# Fitting a nanobody to a nuclear transport factor 2 family protein

A lone tryptophan sits in a strand of the target, a nuclear transport factor 2 family protein from Bacillaceae, just ahead of a loop carrying a glutamate and two prolines. The binder is a nanobody, and each variant is compared with the best design so far, called the reference. All structures, and all verdicts on whether a change helps, harms or preserves binding, are computed rather than measured.

Target: MSSNKTFFQQFNEAFAKGDINFIIEHVTEDIQWTMVGEPPIKGKVEFSKALETMANGETHELTISNIITDEHTVAVDGIFTMVSQSGDAKRYAFCDVYLLDTLENEKIKQMTSYVITLETNG

Starting nanobody: EVQLVESGGGLVRAGGSLRLSCAASLRSPSLEIFRMGWFRQDPGKEREFVAAIFANIDLSSYPDSVKGRFTISKDNARNAVYLQMNNLKPEDTAVYYCAVLAVDLGLGKLYDYWGQGTQVTVSS

Here is the predicted structure of the unmutated complex.
Amino acid sequence: MSSNKTFFQQFNEAFAKGDINFIIEHVTEDIQWTMVGEPPIKGKVEFSKALETMANGETHELTISNIITDEHTVAVDGIFTMVSQSGDAKRYAFCDVYLLDTLENEKIKQMTSYVITLETNG
Amino acid sequence: EVQLVESGGGLVRAGGSLRLSCAASLRSPSLEIFRMGWFRQDPGKEREFVAAIFANIDLSSYPDSVKGRFTISKDNARNAVYLQMNNLKPEDTAVYYCAVLAVDLGLGKLYDYWGQGTQVTVSS
């Protein structure tokens, strides 16, 4: 069943909006987050700290292209855009891969994020 | 351990510009900078997020109050972060703090380091 699509759409929108409380409710205590290119972050306390320094910006435009589920692994890819006051748009392609915990209400146990800068003007 | 040195604060008239700088010195080979940023605080108020950027990924963020007026940038060769502040307003008056979030490579744990702060005063 693809019952995860609504949740992962909401989860990624929460990331884009900086809704940290929603994000934290849905991860395990031992969550590991790896933003590829950076060292991994381990634990919910560390994850929350990282989110607070990262997600304090304004709501961004988010377009999800695919949500792919295979057992307890979910991949979400898409584009998000951050707009400066000068009108310049900074666009990023992303792919997040999630591993869900089977014992704790399918909370997210691992998150691996790939983020690639795209051109800022079109 | 990470030591931070801020500079570039001062007095400027409304509409003016300032550029803040922060240089980080890492004293432990097990630590890497994960994210660098700026916060500000008026006396008696809570510290406010201003800007942040990842060390290795070109991803920066800003609150609405400064978006489009402030730009964060980095120089990884110098372990430095910069805040270009344009079109300054009296409400931007505050002590500005450089902050570094460092990660322990083996443990995956994050450690906060804070500068001493630099005063920015914007007069009418």
């Amino acid at each position: 069943m693809s019952s995860n699509k609504t949740f992962f759409q909401q989860f990624n929108e929460a990331f884009a909006k900086g809704d940290i409380n929603f994000i934290i409710e849905h991860v395990t205590e031992d969550i590991q987050w790896t933003m590829v290119g950076e060292p991994p972050i381990k634990g919910k306390v560390e994850f929350s700290k990282a989110l607070e320094t990262m997600a304090n910006g304004e709501t961004h435009e988010l377009t999800i292209s695919n949500i792919i589920t295979d057992e307890h692994t979910v991949a979400v890819d898409g584009i998000f855009t951050m707009v400066s006051q000068s009108g310049d748009a900074k666009r990023y392609a992303f792919c997040d891969v999630y591993l869900l915990d089977t014992l704790e209400n399918e909370k997210i146990k691992q998150m691996t994020s790939y983020v690639i800068t795209l051109e800022t003007n079109g | 351990e990470v030591q931070l040195v801020e500079s570039g604060g001062g007095l400027v008239r409304a509409g003016g510009s300032l550029r803040l700088s922060c240089a980080a010195s890492l004293r432990s080979p097990s630590l890497e900078i994960f994210r660098m940023g700026w916060f500000r605080q008026d006396p008696g108020k809570e510290r406010e997020f201003v800007a942040a950027i990842f060390a290795n990924i070109d991803l920066s963020s800003y609150p609405d109050s400064v978006k489009g007026r402030f730009t964060i940038s980095k120089d990884n060769a110098r372990n430095a972060v910069y805040l270009q502040m344009n079109n300054l307003k009296p409400e931007d008056t505050a002590v500005y703090y450089c902050a570094v979030l460092a990660v322990d490579l083996g443990l995956g744990k994050l450690y906060d380091y804070w500068g001493q702060g630099t005063q920015v005063t914007v007069s009418s």

Numbering runs sequentially along each chain rather than by an antibody scheme.

## Lys109→Tyr

The starting nanobody has no reliably modelled pose, so Lys109 in CDR3 has no assignable partners. Replacing its positive charge with an aromatic ring has a neutral influence on predicted binding. The pose remains uncertain, and lysine stays.

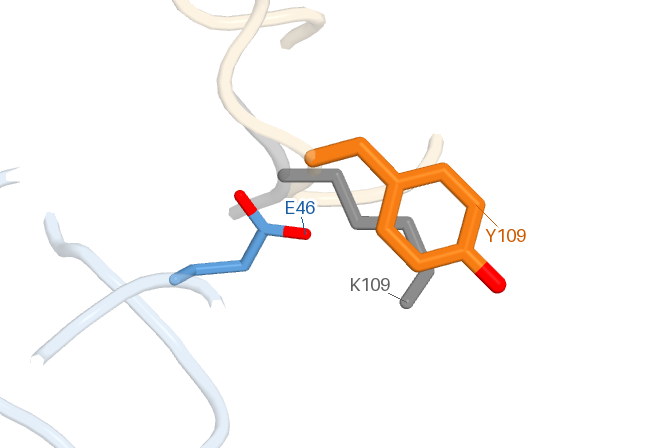
Lys109→Tyr near target Glu46, with the old side chain gray, the new one orange and target residues blue. These views use one predicted model apiece and draw its polar contacts as dashes; the description keeps to bonds found in a majority of the models.

## Leu110→Lys

If a lysine replaces the neighbouring CDR3 leucine, whose contacts are likewise unknown, the computed verdict is impairment. The position may prefer a hydrophobic side chain, though neither design offers a dependable structure to show why.

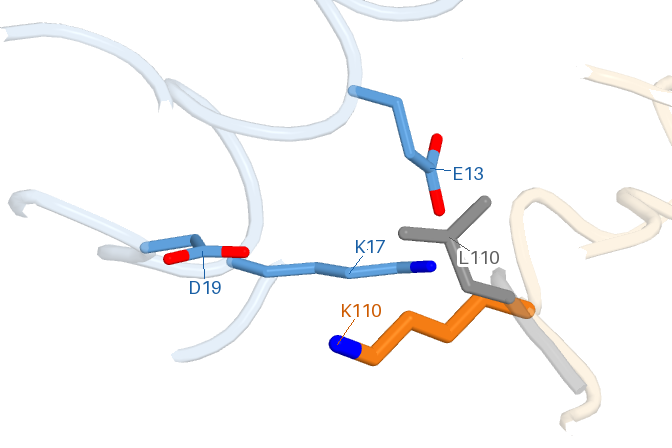
Leu110→Lys, with the old binder laid onto the new pose, near target Glu13, Lys17 and Asp19.

## Leu59→Thr

Swapping in a smaller, polar threonine for Leu59 of CDR2 leaves the nanobody a weaker predicted binder. Lost hydrophobic surface is a plausible cause, but there are no trustworthy contacts to check.

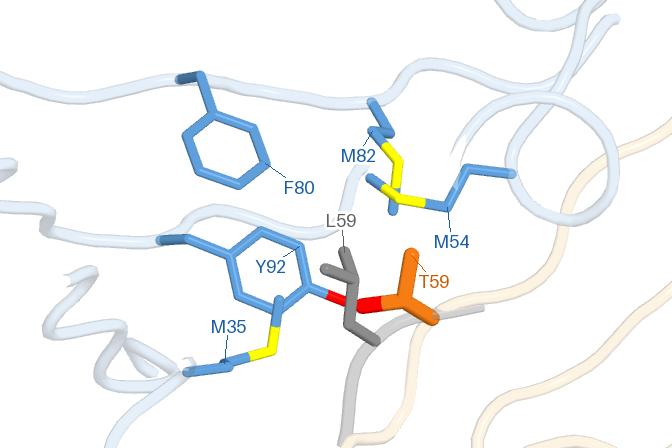
Leu59→Thr among target Met35, Met54, Phe80, Met82 and Tyr92.

## Ile57→Arg

Also in CDR2, a branched hydrocarbon gives way to a long, charged side chain. The change disfavors predicted binding. With the pose still unresolved, contacts cannot explain the loss.

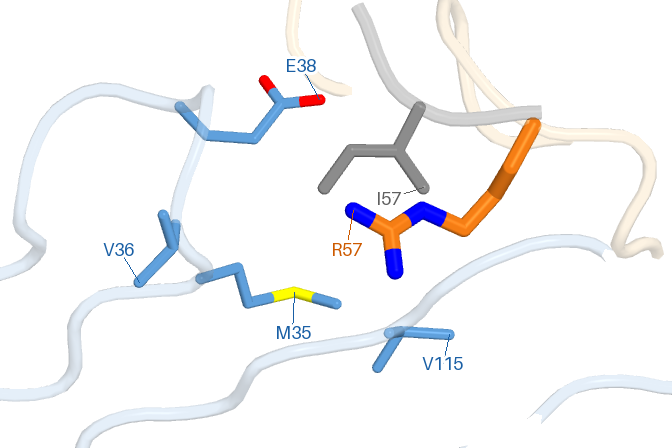
Ile57→Arg near target Met35, Val36, Glu38 and Val115.

## Leu59→Phe + Leu101→Ala

If a ring is introduced at CDR2 position 59 while Leu101 in CDR3 is trimmed, the predicted verdict is no change. No reliable pose emerges, and the two changes could be individually harmless or could cancel. The starting design remains the reference.

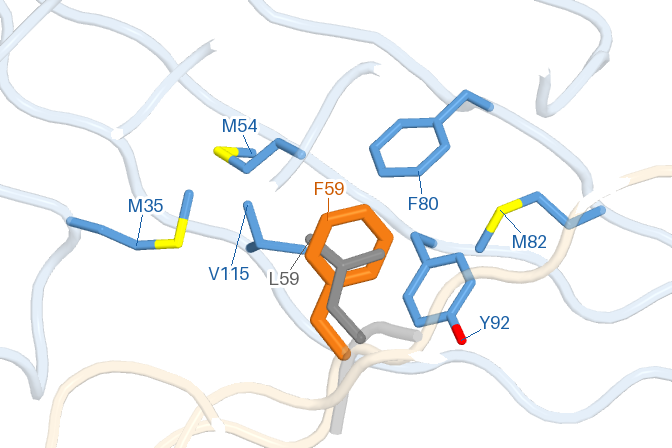
Leu59→Phe among target Met35, Met54, Phe80, Met82, Tyr92 and Val115.

## Arg35→Trp + Asn56→Ser

Neither Arg35 in CDR1 nor Asn56 in CDR2 has known partners. Swapping in tryptophan and serine makes the nanobody a stronger predicted binder, and this variant becomes the reference.

There is now a pose to interpret. Trp35 lies against Thr53 and Met54 of a target helix, while Ser56 makes a backbone hydrogen bond with target Glu38. A broad indole probably suits the methionine surface better than arginine does, and a small serine may let CDR2 approach the target loop. Since the changes arrive together, neither can take the credit alone.

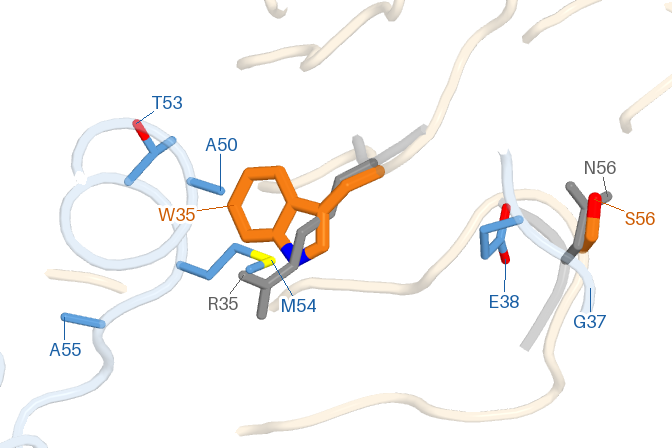
Arg35→Trp + Asn56→Ser near target Gly37, Glu38, Ala50, Thr53 and Met54.

## Asp58→Pro

Asp58 in CDR2 forms a salt bridge with target Lys90 and a backbone hydrogen bond with target Thr117. Proline here disfavors modelled binding.

Pro58 has a backbone hydrogen bond with target Tyr92 instead, and the binder's Leu59 loses touch with target Met82. Proline has neither a charge nor an amide hydrogen, which likely makes it a poor partner for these target strands.

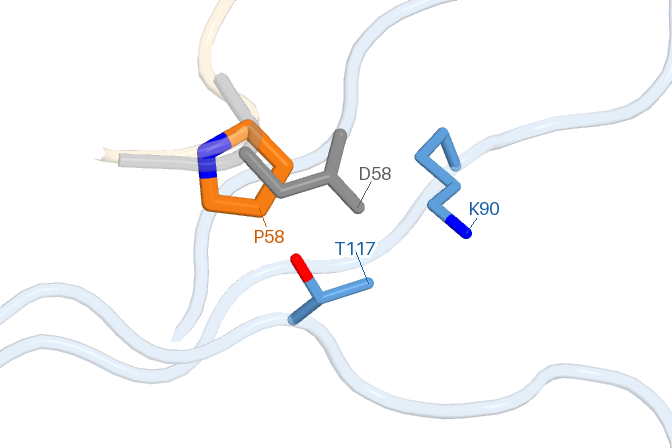
Asp58→Pro beside target Lys90 and Thr117.

## Phe34→Ala

Phe34 in CDR1 nestles among target Trp33, Glu38, Ile41 and Met54. If alanine is introduced, binding is predicted to suffer.

Ala34 reaches only target Pro39. The binder's Ala55 and Leu101 pick up contacts, while its Leu105, Gly108 and Lys109 lose some. The shuffle apparently cannot make up for removing a ring from a largely hydrophobic patch.

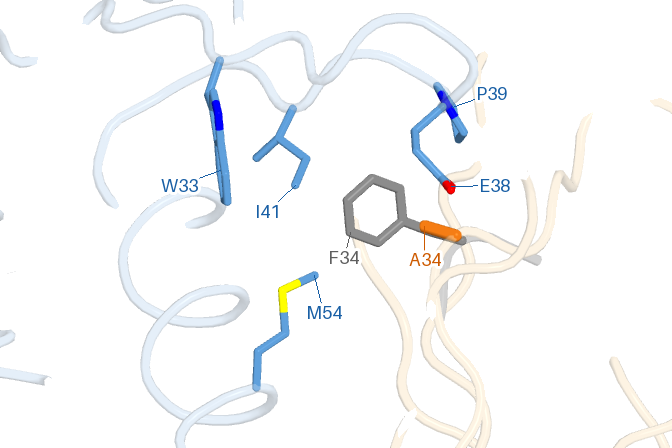
Phe34→Ala among target Trp33, Glu38, Pro39, Ile41 and Met54.

## Leu110→Glu

In the reference, Leu110 rests against target Ile41, Glu46, Lys49 and Ala50, with backbone hydrogen bonds to that glutamate and lysine. Swapping in glutamate leaves a far weaker predicted binder.

The variant no longer has a dependable pose. Burying a carboxylate near target Glu46 is probably costly, and since lysine also hurt in the starting design, the simplest reading is that this position needs nonpolar bulk.

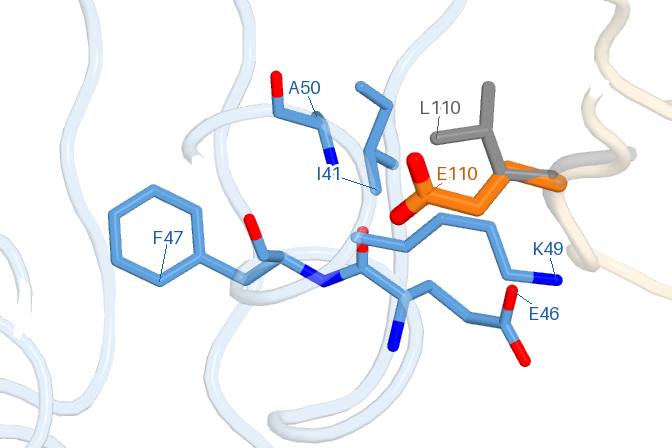
Leu110→Glu, with the variant laid onto the earlier design's pose, near target Ile41, Glu46, Phe47, Lys49 and Ala50.

## Ile57→Val

Ile57 touches target Met35 and makes a backbone hydrogen bond with target Glu38. Shortening it by one carbon favors predicted binding, and valine joins the reference.

Val57 keeps both interactions and now also leans on target Glu38. Elsewhere, the binder's Phe34 gains target Pro39 and its Ser61 gains target Met82, although Leu105, Gly108 and Lys109 in CDR3 give up contacts. The smaller side chain may let CDR2 seat more closely, consistent with the earlier loss from bulky arginine.

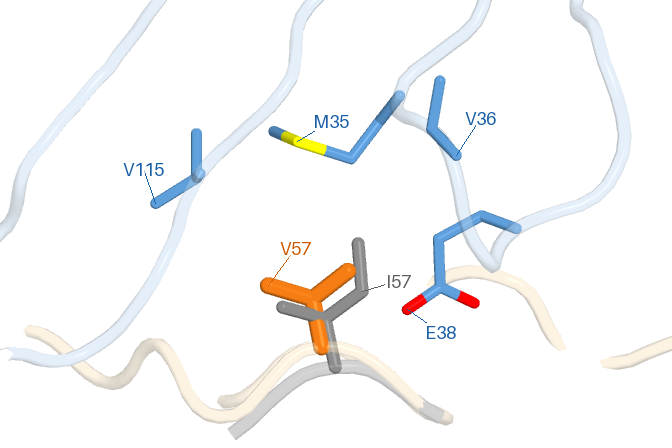
Ile57→Val near target Met35, Val36, Glu38 and Val115.

## Gly108→Asp

Gly108 in CDR3 only grazes target Lys42 and Glu46. If aspartate is introduced, the computed verdict is improvement, and the change is carried forward.

Asp108 lies against target Lys42 and forms a salt bridge with it. This charge pair appears to outweigh the backbone hydrogen bond lost between the binder's Leu110 and target Glu46.

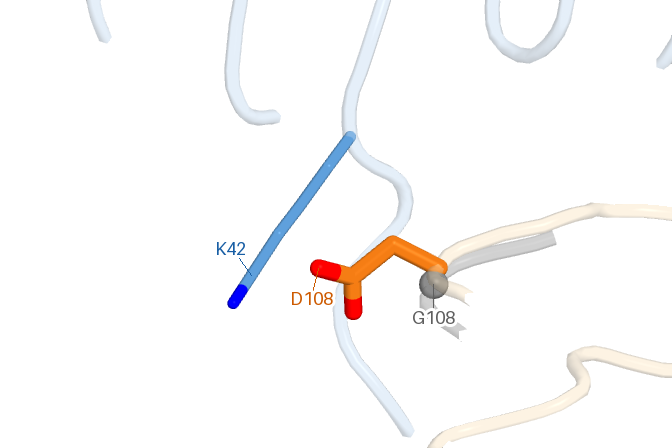
Gly108→Asp beside target Lys42.

## Asp112→Gln

Asp112, late in CDR3, makes glancing contact with target Lys49 and Thr53. Swapping in glutamine leaves an equally good predicted binder, so the reference stands.

Gln112 touches target Thr53 and hydrogen-bonds to it. Such a bond may do little more than replace one with water.

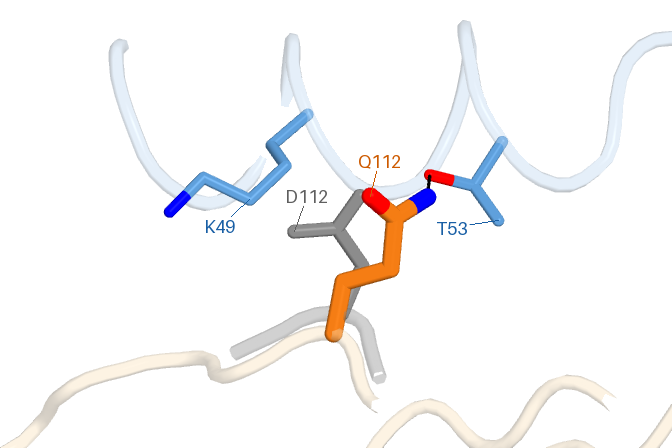
Asp112→Gln near target Lys49 and Thr53.

## Ala102→Val + Asp112→Gln

The same glutamine is paired with a change at CDR3 Ala102, which has no persistent target contact. Together they have a neutral influence on predicted binding, and neither is kept.

Gln112 again meets target Thr53, while Val102 finds no steady partner. Compared with glutamine alone, valine seems to add nothing.

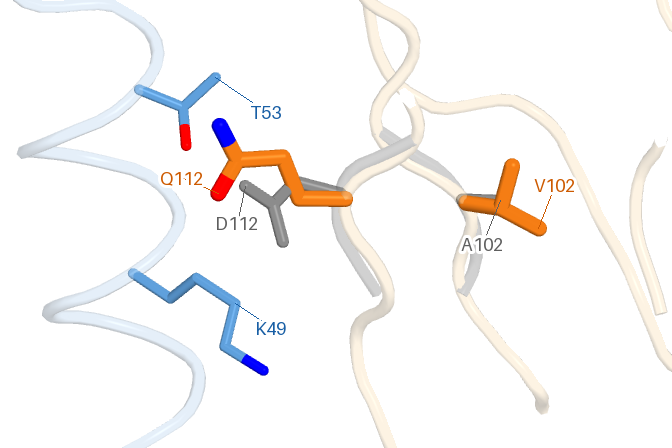
Ala102→Val + Asp112→Gln with target Lys49 and Thr53.

## Lys109→Gly

Lys109 now forms a salt bridge with target Glu46. If glycine is introduced, modelled binding is impaired.

Gly109 scarcely reaches the glutamate, and the framework contacts shift too. Lys67 trades target Gly87 for target Glu58 and Ser84, and Tyr62 leaves target Ser84 and Gln85. The lost charge pair and a floppier CDR3 are likely causes. Tyrosine was tolerated here, but in a design with no settled pose or demonstrable salt bridge to lose.

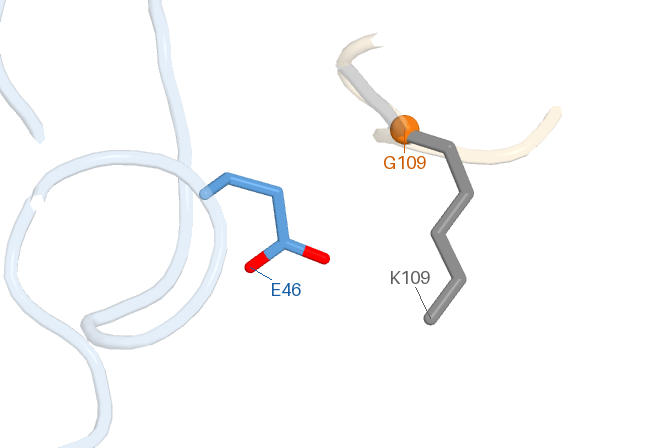
Lys109→Gly beside target Glu46.

## Val57→Phe

Val57 sits against target Met35 and Glu38, with a backbone hydrogen bond to the latter. Swapping in phenylalanine leaves a weaker predicted binder.

The ring touches both residues, but the hydrogen bond disappears, as do those between the binder's Asp58 and target Thr117. New contacts from binder residues 56, 58 and 61 do not compensate. The extra bulk probably pushes CDR2 out of position, fitting the preference for valine over every larger residue tried here.

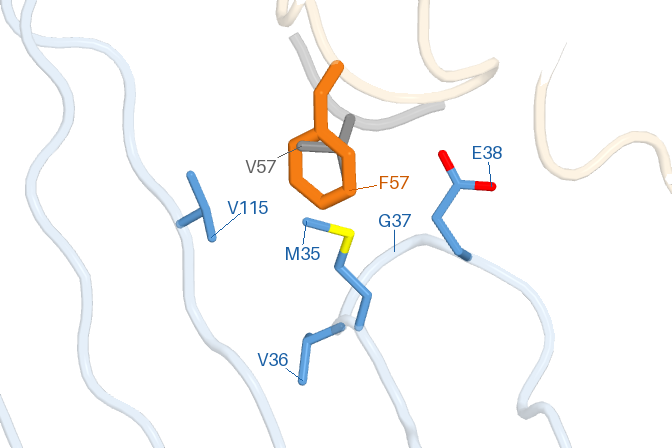
Val57→Phe near target Met35, Val36, Gly37, Glu38 and Val115.

## Arg35→Trp + Asn56→Ser + Ile57→Val + Gly108→Asp

The best design carries these four changes. It has a confidently modelled interface and is predicted to bind far better than the start.

Final nanobody: EVQLVESGGGLVRAGGSLRLSCAASLRSPSLEIFWMGWFRQDPGKEREFVAAIFASVDLSSYPDSVKGRFTISKDNARNAVYLQMNNLKPEDTAVYYCAVLAVDLGLDKLYDYWGQGTQVTVSS

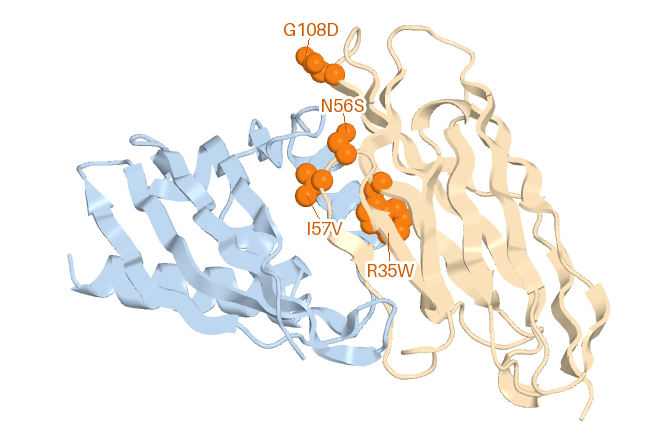
The final complex, with the target pale blue, the binder pale orange and side chains that differ from the start as orange spheres.

The predictions favor a binder that covers the target's hydrophobic surface around Trp33, Ile41, Ala50 and Met54, using an aromatic ring at binder position 34 and leucine at 110. They also favor Trp35 with Ser56, though only the pair was tested.

In CDR2, a compact hydrophobic residue is preferred at 57, within a stretch that makes backbone hydrogen bonds with target Glu38. Around this core, the models favor complementary charges: binder Asp58 for target Lys90, Asp108 for target Lys42 and Lys109 for target Glu46.

The changes tried at binder positions 102 and 112 offer no predicted gain. The predictions argue against either charge at 110, bulk at 57, proline at 58, stripping the side chain from 34 or 109 and, with less structural support, threonine at 59.